Researcher: A lone tyrosine stands in a loop at this site on Synaptojanin-2-binding protein, near a strand and a helix. The binder is a nanobody, numbered sequentially along its chain.

The target sequence is MNGDVRYLSEEVEIQLKRGPTGLGFNIVGGIDQLYISKDAAIIVTKIKPDGAAHTDGRLQEGDKILKINEHDLRNITHQQAVELFRNAGDDVTLTILQQVGVVSGCK

The starting nanobody is QVQLQESGGGLVQAGGSLRLSCAASGNSISDYPLGWYRQAPGKERELVAGILSSGITNYADSVKGRFTISRDNAKNTVYLQMNSLKPEDTAVYYCAVIRFYDGFGEERPTYWGQGTQVTVSS

The predicted pose of the binder on its target:
């Protein structure tokens, strides 16, 4: 008898150093992205092999990025988020919302 | 630089199924976030399903449990399996590379296919 699968999320703070490929991941999202508009979150899509994020090991595809340094990434446009990423400097702190486990609903 | 071509649309009775395919050329799509969108007459284009390079998917509430997005990176193709079709699913369906930022270069624009008509009769 299988119960529902539920995901637990946790805010996690990670620090990355910018390398030759930047922070080493791709992003989608923003309030003006017609294509994902309901969840205007900034979402990690691709973690580049041997990049900063991959070497650190904590960031995962699908993670939501809530803040970069002290800047809130909720309710901003895709391009505004891109500008914040470009201007964040070499030592970058990310606050992410990350799925940390699967909780099976017992019956 | 990516060219997208949808196929598999057509006329189907309510309750039926269709499988849409979207073949990509020009560049590999293996690292790209992909989606299926639809536009019904007189309505805005809306996301139906998305899939990340890792295979993580999301769906519009109106299609959850009925539609399944998948990708075959070896064939450079994305699919939409549509089951239990309803008249309100009638629309032009578009595949797309979802707009993304590659982490240090320029933003990547959305690349759209030309669309395929799906018509669900009652």
């Amino acid at each position: 008898m299988n119960g529902d699968v539920r995901y637990l999320s946790e805010e996690v703070e990670i620090q990355l150093k910018r390398g030759p490929t930047g922070l080493g991941f791709n992003i989608v999202g923003g309030i003006d992205q017609l294509y994902i508009s309901k969840d205007a979150a900034i979402i990690v899509t691709k973690i580049k092999p041997d990049g900063a994020a991959h070497t650190d090991g904590r960031l995962q595809e699908g993670d939501k990025i809530l803040k970069i340094n002290e800047h809130d990434l909720r309710n901003i446009t895709h391009q505004q988020a891109v500008e914040l990423f470009r201007n964040a400097g070499d030592d970058v702190t990310l606050t992410i919302l990350q799925q940390v486990g699967v909780v099976s609903g017992c019956k | 630089q990516v060219q997208l071509q949808e196929s598999g649309g057509g006329l189907v009775q309510a309750g039926g199924s269709l499988r849409l395919s979207c073949a990509a050329s020009g560049n590999s799509i293996s690292d790209y976030p992909l989606g299926w969108y639809r536009q019904a007459p007189g309505k805005e284009r809306e996301l139906v399903a998305g899939i990340l390079s890792s295979g993580i998917t999301n769906y519009a509430d109106s299609v959850k449990g009925r539609f399944t997005i998948s990708r075959d990176n070896a064939k450079n193709t994305v699919y939409l399996q549509m089951n239990s079709l309803k008249p309100e699913d009638t629309a032009v369906y578009y595949c797309a590379v979802i707009r993304f930022y590659d982490g240090f270069g320029e933003e990547r624009p959305t690349y759209w296919g030309q669309g395929t008509q799906v018509t669900v009769s009652s």

Modeller: That tyrosine is the target's Y35. Every structure and change in binding here is a prediction, not a measurement. Each mutant is compared with the reference, the best design so far.

Researcher: Take D to S at position 31, F to R at 100 and E to W at 107. The binder's D31 forms a salt bridge with the target's K46, F100 rests on N26, and E107 on H78 and V82.

Modeller: The mutant comes out far behind in the prediction, with no reliable placement. Serine cannot keep the salt bridge, which may contribute.

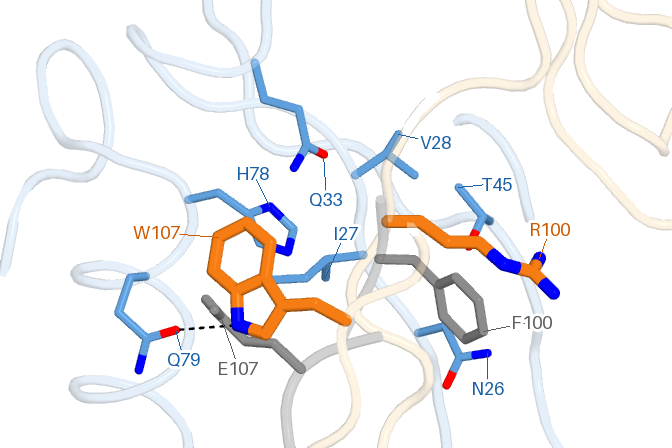
E to W at 107 and F to R at 100 near target N26 and H78, with old side chains gray, new ones orange and target residues blue. Throughout, dashed lines are the polar contacts of just the one model drawn; some don't hold up in repeat predictions, and the text doesn't count them.

Researcher: What about I to F at 98 and Y to V at 101? I98 grazes the target's V28 and Q33. Y101 lies against I27, V82 and R86, pairing backbones with I27.

Modeller: Computed binding goes down. F98 meets Q33, but V101 loses R86 and the backbone hydrogen bond. Valine may be too short to span strand and helix.

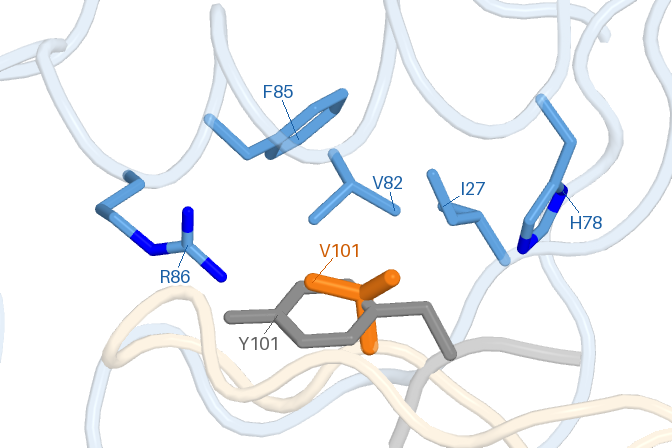
Y to V at 101, with target I27, V82 and R86.

Researcher: And L to F at 52, I to R at 98 and T to R at 110? L52 brushes the target's strand around T45, I98 skims V28 and Q33, and T110 has no lasting partner.

Modeller: It scores far below the reference. No dependable pose emerges, so contacts cannot explain why.

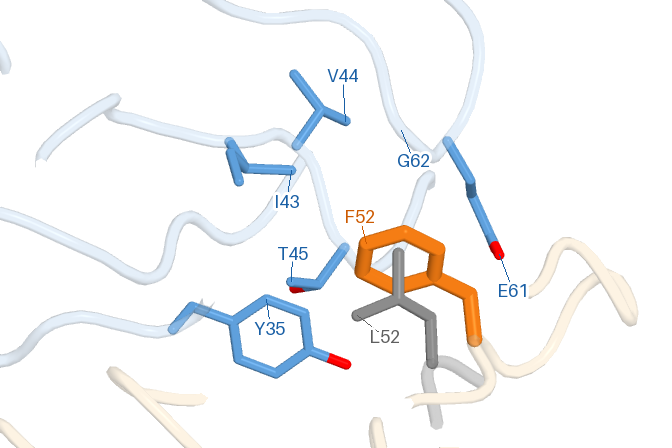
L to F at 52, with target Y35, T45 and E61.

Researcher: Consider R to Q at 99 and T to G at 110. R99 bridges to the target's D32, touches H78 and has a backbone hydrogen bond to Q33. T110 is unengaged.

Modeller: It ranks about level, so the starting design stays. Q99 keeps Q33 and H78 without the salt bridge, suggesting that charge pair is dispensable.

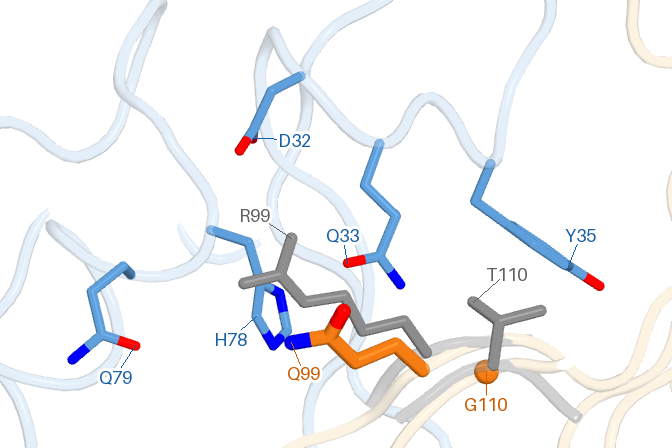
R to Q at 99 and T to G at 110, with target D32, Q33 and H78.

Researcher: Suppose R to G at 99, G to W at 103 and E to L at 107. R99 meets the target's D32, Q33 and H78, G103 hovers near F25 and N26, and E107 touches H78 and V82.

Modeller: This comes out ahead in the prediction, and all three changes enter the reference. W103 covers the target's G24, F25, N26, K46, I47 and K48, with a backbone hydrogen bond to N26. G99 keeps only its Q33 bond, and L107 hardly touches. The broad ring plausibly fills space glycine left empty, though its share isn't isolated.

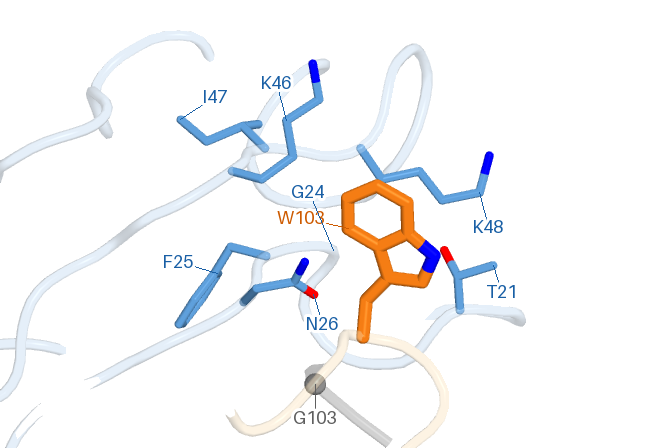
G to W at 103, with target F25, N26 and K46 to K48.

Researcher: How about G to P at 50 and F to A at 100? G50 just reaches the target's Y35, and F100 leans on N26.

Modeller: The calculation strongly disfavors it. P50 presses on Y35, but the binder's N58 loses its hold there, and A100 leaves N26. Proline may disturb the fit around the tyrosine.

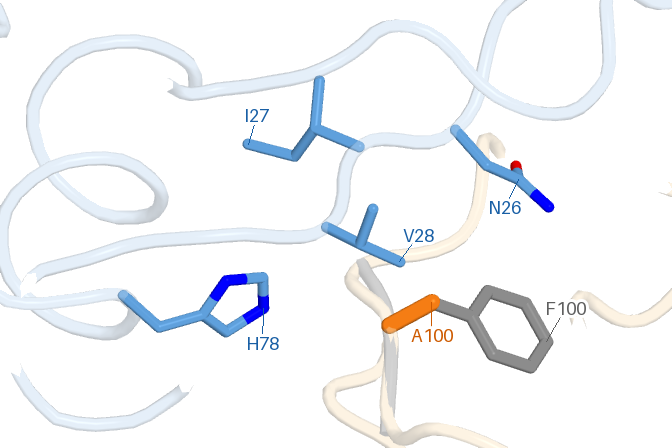
F to A at 100, with target N26, I27 and V28.

Researcher: Take L to Q at 52, Y to W at 101 and W to M at 103. L52 now touches the target's Y35 and T45, Y101 spans I27 and the helix, and W103 covers the patch around N26.

Modeller: It ranks much lower and finds no convincing pose. Replacing both fitted rings may be too disruptive.

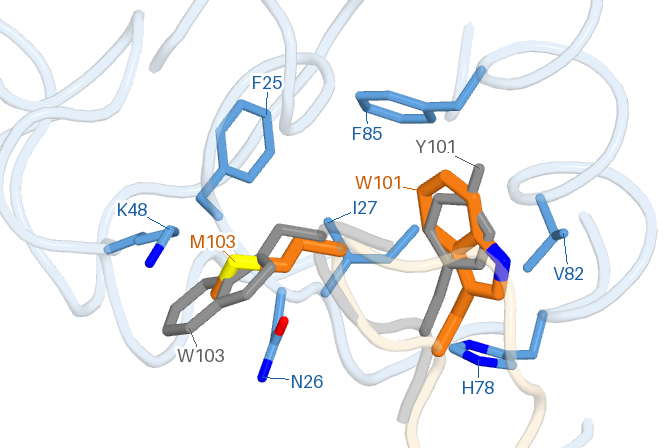
W to M at 103 and Y to W at 101, with target N26, I27 and F85.

Researcher: What of P to S at 33, D to Y at 102 and W to Q at 103? P33 sits on the target's V28, D102 grazes F25 and N26, and W103 stretches from G24 to K48.

Modeller: Computed binding goes down sharply, and the placement is uncertain. Glutamine probably cannot replace tryptophan's flat surface, though the other changes could matter too.

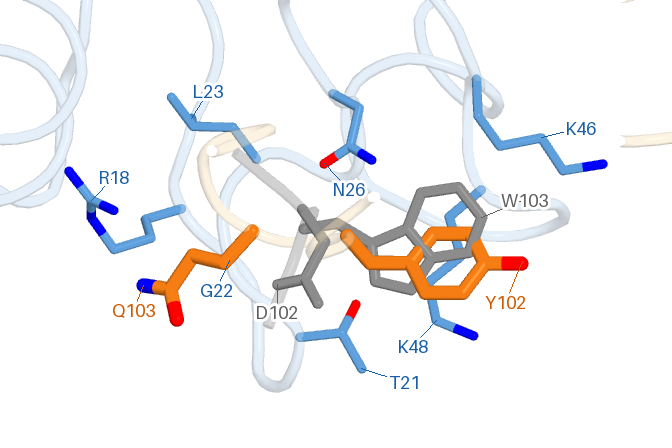
W to Q at 103 and D to Y at 102, with target N26, K46 and K48.

Researcher: And S to M at 54 with F to R at 104? S54 hydrogen-bonds to the target's E61, and F104 rests on T21.

Modeller: That scores well below the reference. M54 merely touches E61, R104 finds no stable partner, and the binder's W103 loses N26, K46 and I47. The carboxylate likely suits a small hydroxyl donor.

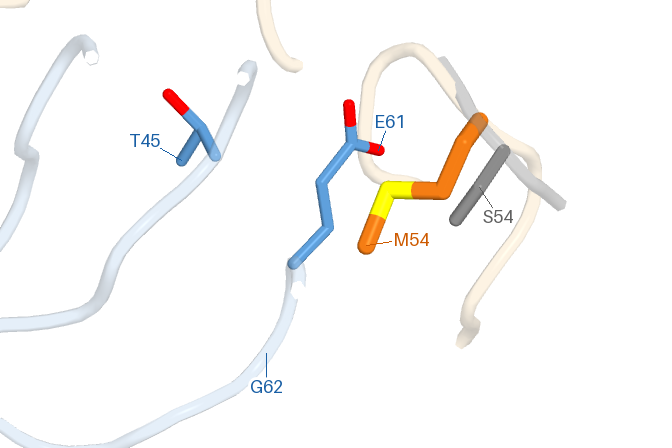
S to M at 54, with target T45, E61 and G62.

Researcher: Consider G to D at 50, L to F at 52 and Y to F at 101. G50 skims the target's Y35, L52 meets Y35 and T45, and Y101 contacts I27, V82, F85 and R86.

Modeller: It comes out far behind in the prediction. F101 keeps all but F85. D50 only brushes I36, F52 trades Y35 for I43, and the binder's N58 also loses Y35. Crowding in CDR2 may be responsible.

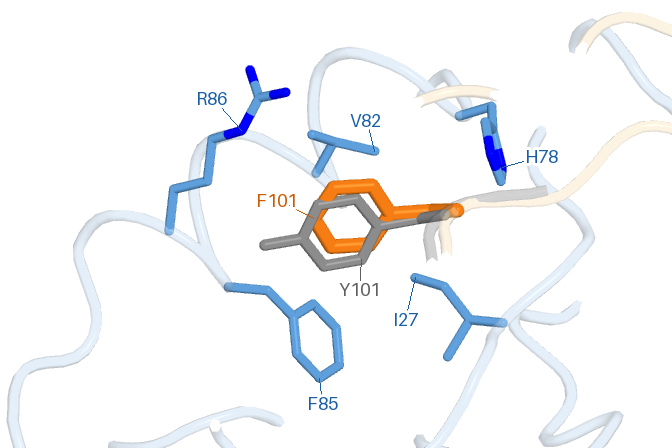
Y to F at 101, with target I27, V82, F85 and R86.

Researcher: What about G to F at 50, F to W at 100 and F to G at 104? The old residues lie by the target's Y35, N26 and T21, respectively.

Modeller: The calculation heavily disfavors this, offering no trustworthy pose. Every replacement of G50 accompanies a large drop, hinting at little room there.

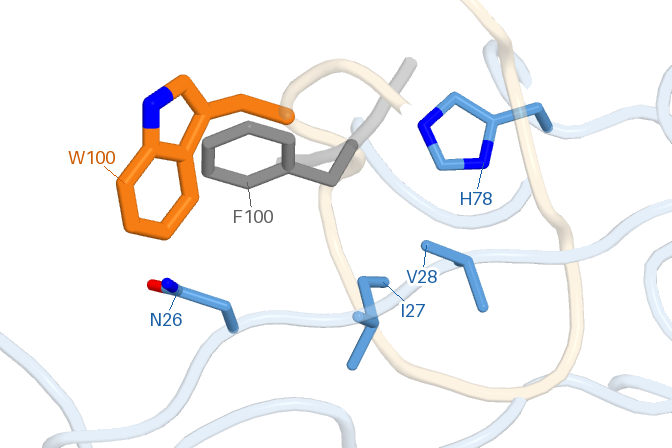
F to W at 100, overlaid on the reference pose near target N26 and V28.

Researcher: Suppose I to P at 56 and L to F at 107. I56 touches the target's E61, while L107 skims the helix around V82.

Modeller: Computed binding is about unchanged, and the reference stays. P56 keeps E61 and F107 reaches Q33, while the binder's Y101 shifts from I27 and R86 toward H78. Gains and losses may cancel.

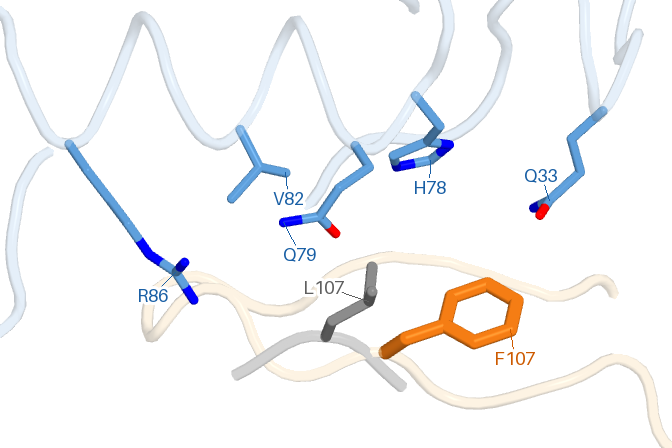
L to F at 107, with target Q33, H78 and V82.

Researcher: How about N to P at 58 and D to L at 102? N58 lies on the target's Y35 and I36, hydrogen-bonding to Y35's backbone. D102 brushes F25 and N26.

Modeller: It ranks lower. P58 keeps the packing but cannot hydrogen-bond, L102 only grazes N26, and the binder's Y101 leaves I27. The lost backbone interactions may explain it.

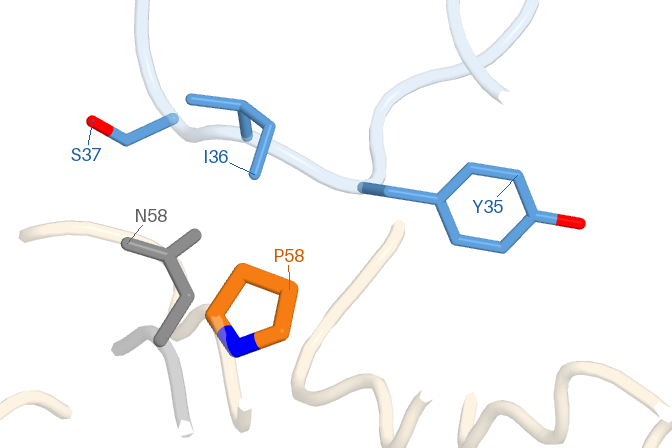
N to P at 58, with target Y35, I36 and S37.

Researcher: Take F to H at 100 and F to Y at 104, which rest on the target's N26 and T21, respectively.

Modeller: The calculation favors this, and both changes join the reference. H100 only lightly touches N26 and its surroundings, and Y104 grazes K48, so contacts don't explain the gain. More polar rings might suit partly exposed positions.

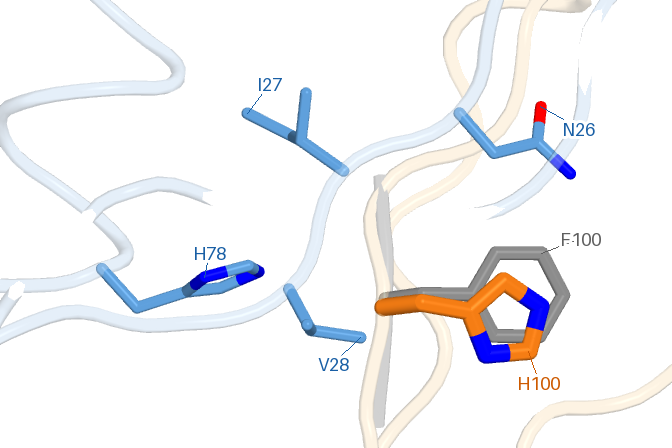
F to H at 100, with target N26, V28 and H78.

Researcher: And L to V at 52, S to R at 54 and G to R at 105? L52 meets the target's Y35 and T45, S54 hydrogen-bonds to E61, and G105's backbone bonds to R86.

Modeller: It scores far below the reference. V52 keeps its partners, but R54 loses the hydrogen bonds to E61. R105 retains the backbone bond while bringing positive charge near the target's R18, probably causing repulsion.

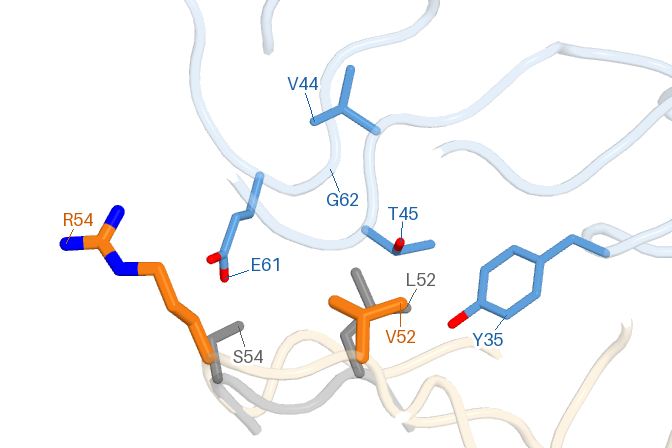
L to V at 52 and S to R at 54, with target Y35, T45 and E61.

Researcher: What about L to I at 52, G to R at 99 and L to D at 107? L52 touches the target's Y35 and T45, G99's backbone bonds to Q33, and L107 skims H78, Q79 and V82.

Modeller: Computed binding goes up, and all three are kept. I52 sits on T45 and E61, while the binder's I51 and S53 gain hydrogen bonds with Y35 and T45. The restored R99 lies on Q33 and H78 and bonds to Q79. D107 bonds to H78 and touches V82. Polar partners plausibly suit this end of the helix, though no single change earns the credit.

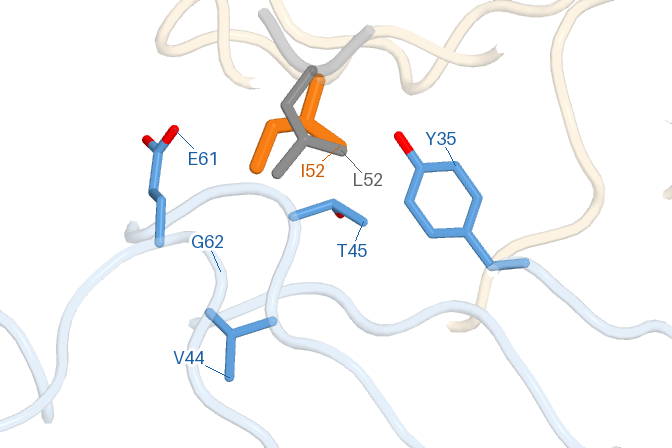
L to I at 52, with target Y35, T45 and E61.

Researcher: Which design is best overall?

Modeller: That last mutant, which ranks far above the start and has a confidently predicted interface. Its sequence is QVQLQESGGGLVQAGGSLRLSCAASGNSISDYPLGWYRQAPGKERELVAGIISSGITNYADSVKGRFTISRDNAKNTVYLQMNSLKPEDTAVYYCAVIRHYDWYGEDRPTYWGQGTQVTVSS

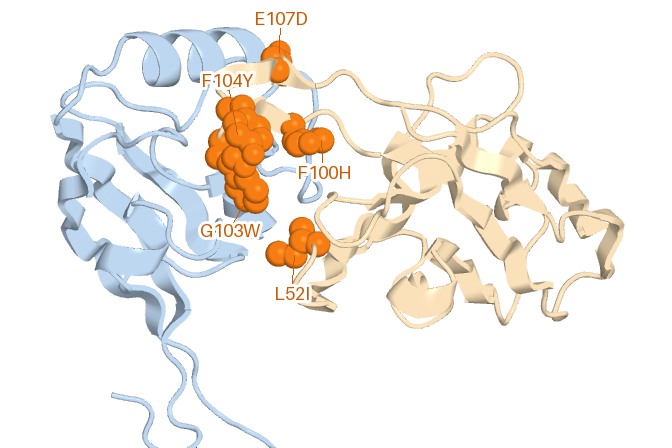
The final complex, target pale blue and binder pale orange, with side chains differing from the start as orange spheres.

Researcher: So what does this target want?

Modeller: The predictions favor an aromatic CDR3 core: Y101 pairing backbones with the target's I27 while reaching V82, F85 and R86, and W103 covering the patch around N26 and K46. Around it they favor polar rings at 100 and 104, and R99 and D107 hydrogen-bonding to the helix, although 99 and 107 tolerate other side chains.

Elsewhere, the favored binder has a medium aliphatic residue at 52, serines at 53 and 54 for the target's E61, N58 for Y35's backbone, and D31 opposite K46. Since the changes came in groups, the warnings are inferences: avoid anything larger than glycine at 50, long side chains at 54, proline at 58, positive charge at 105, and replacing the rings at 101 and 103.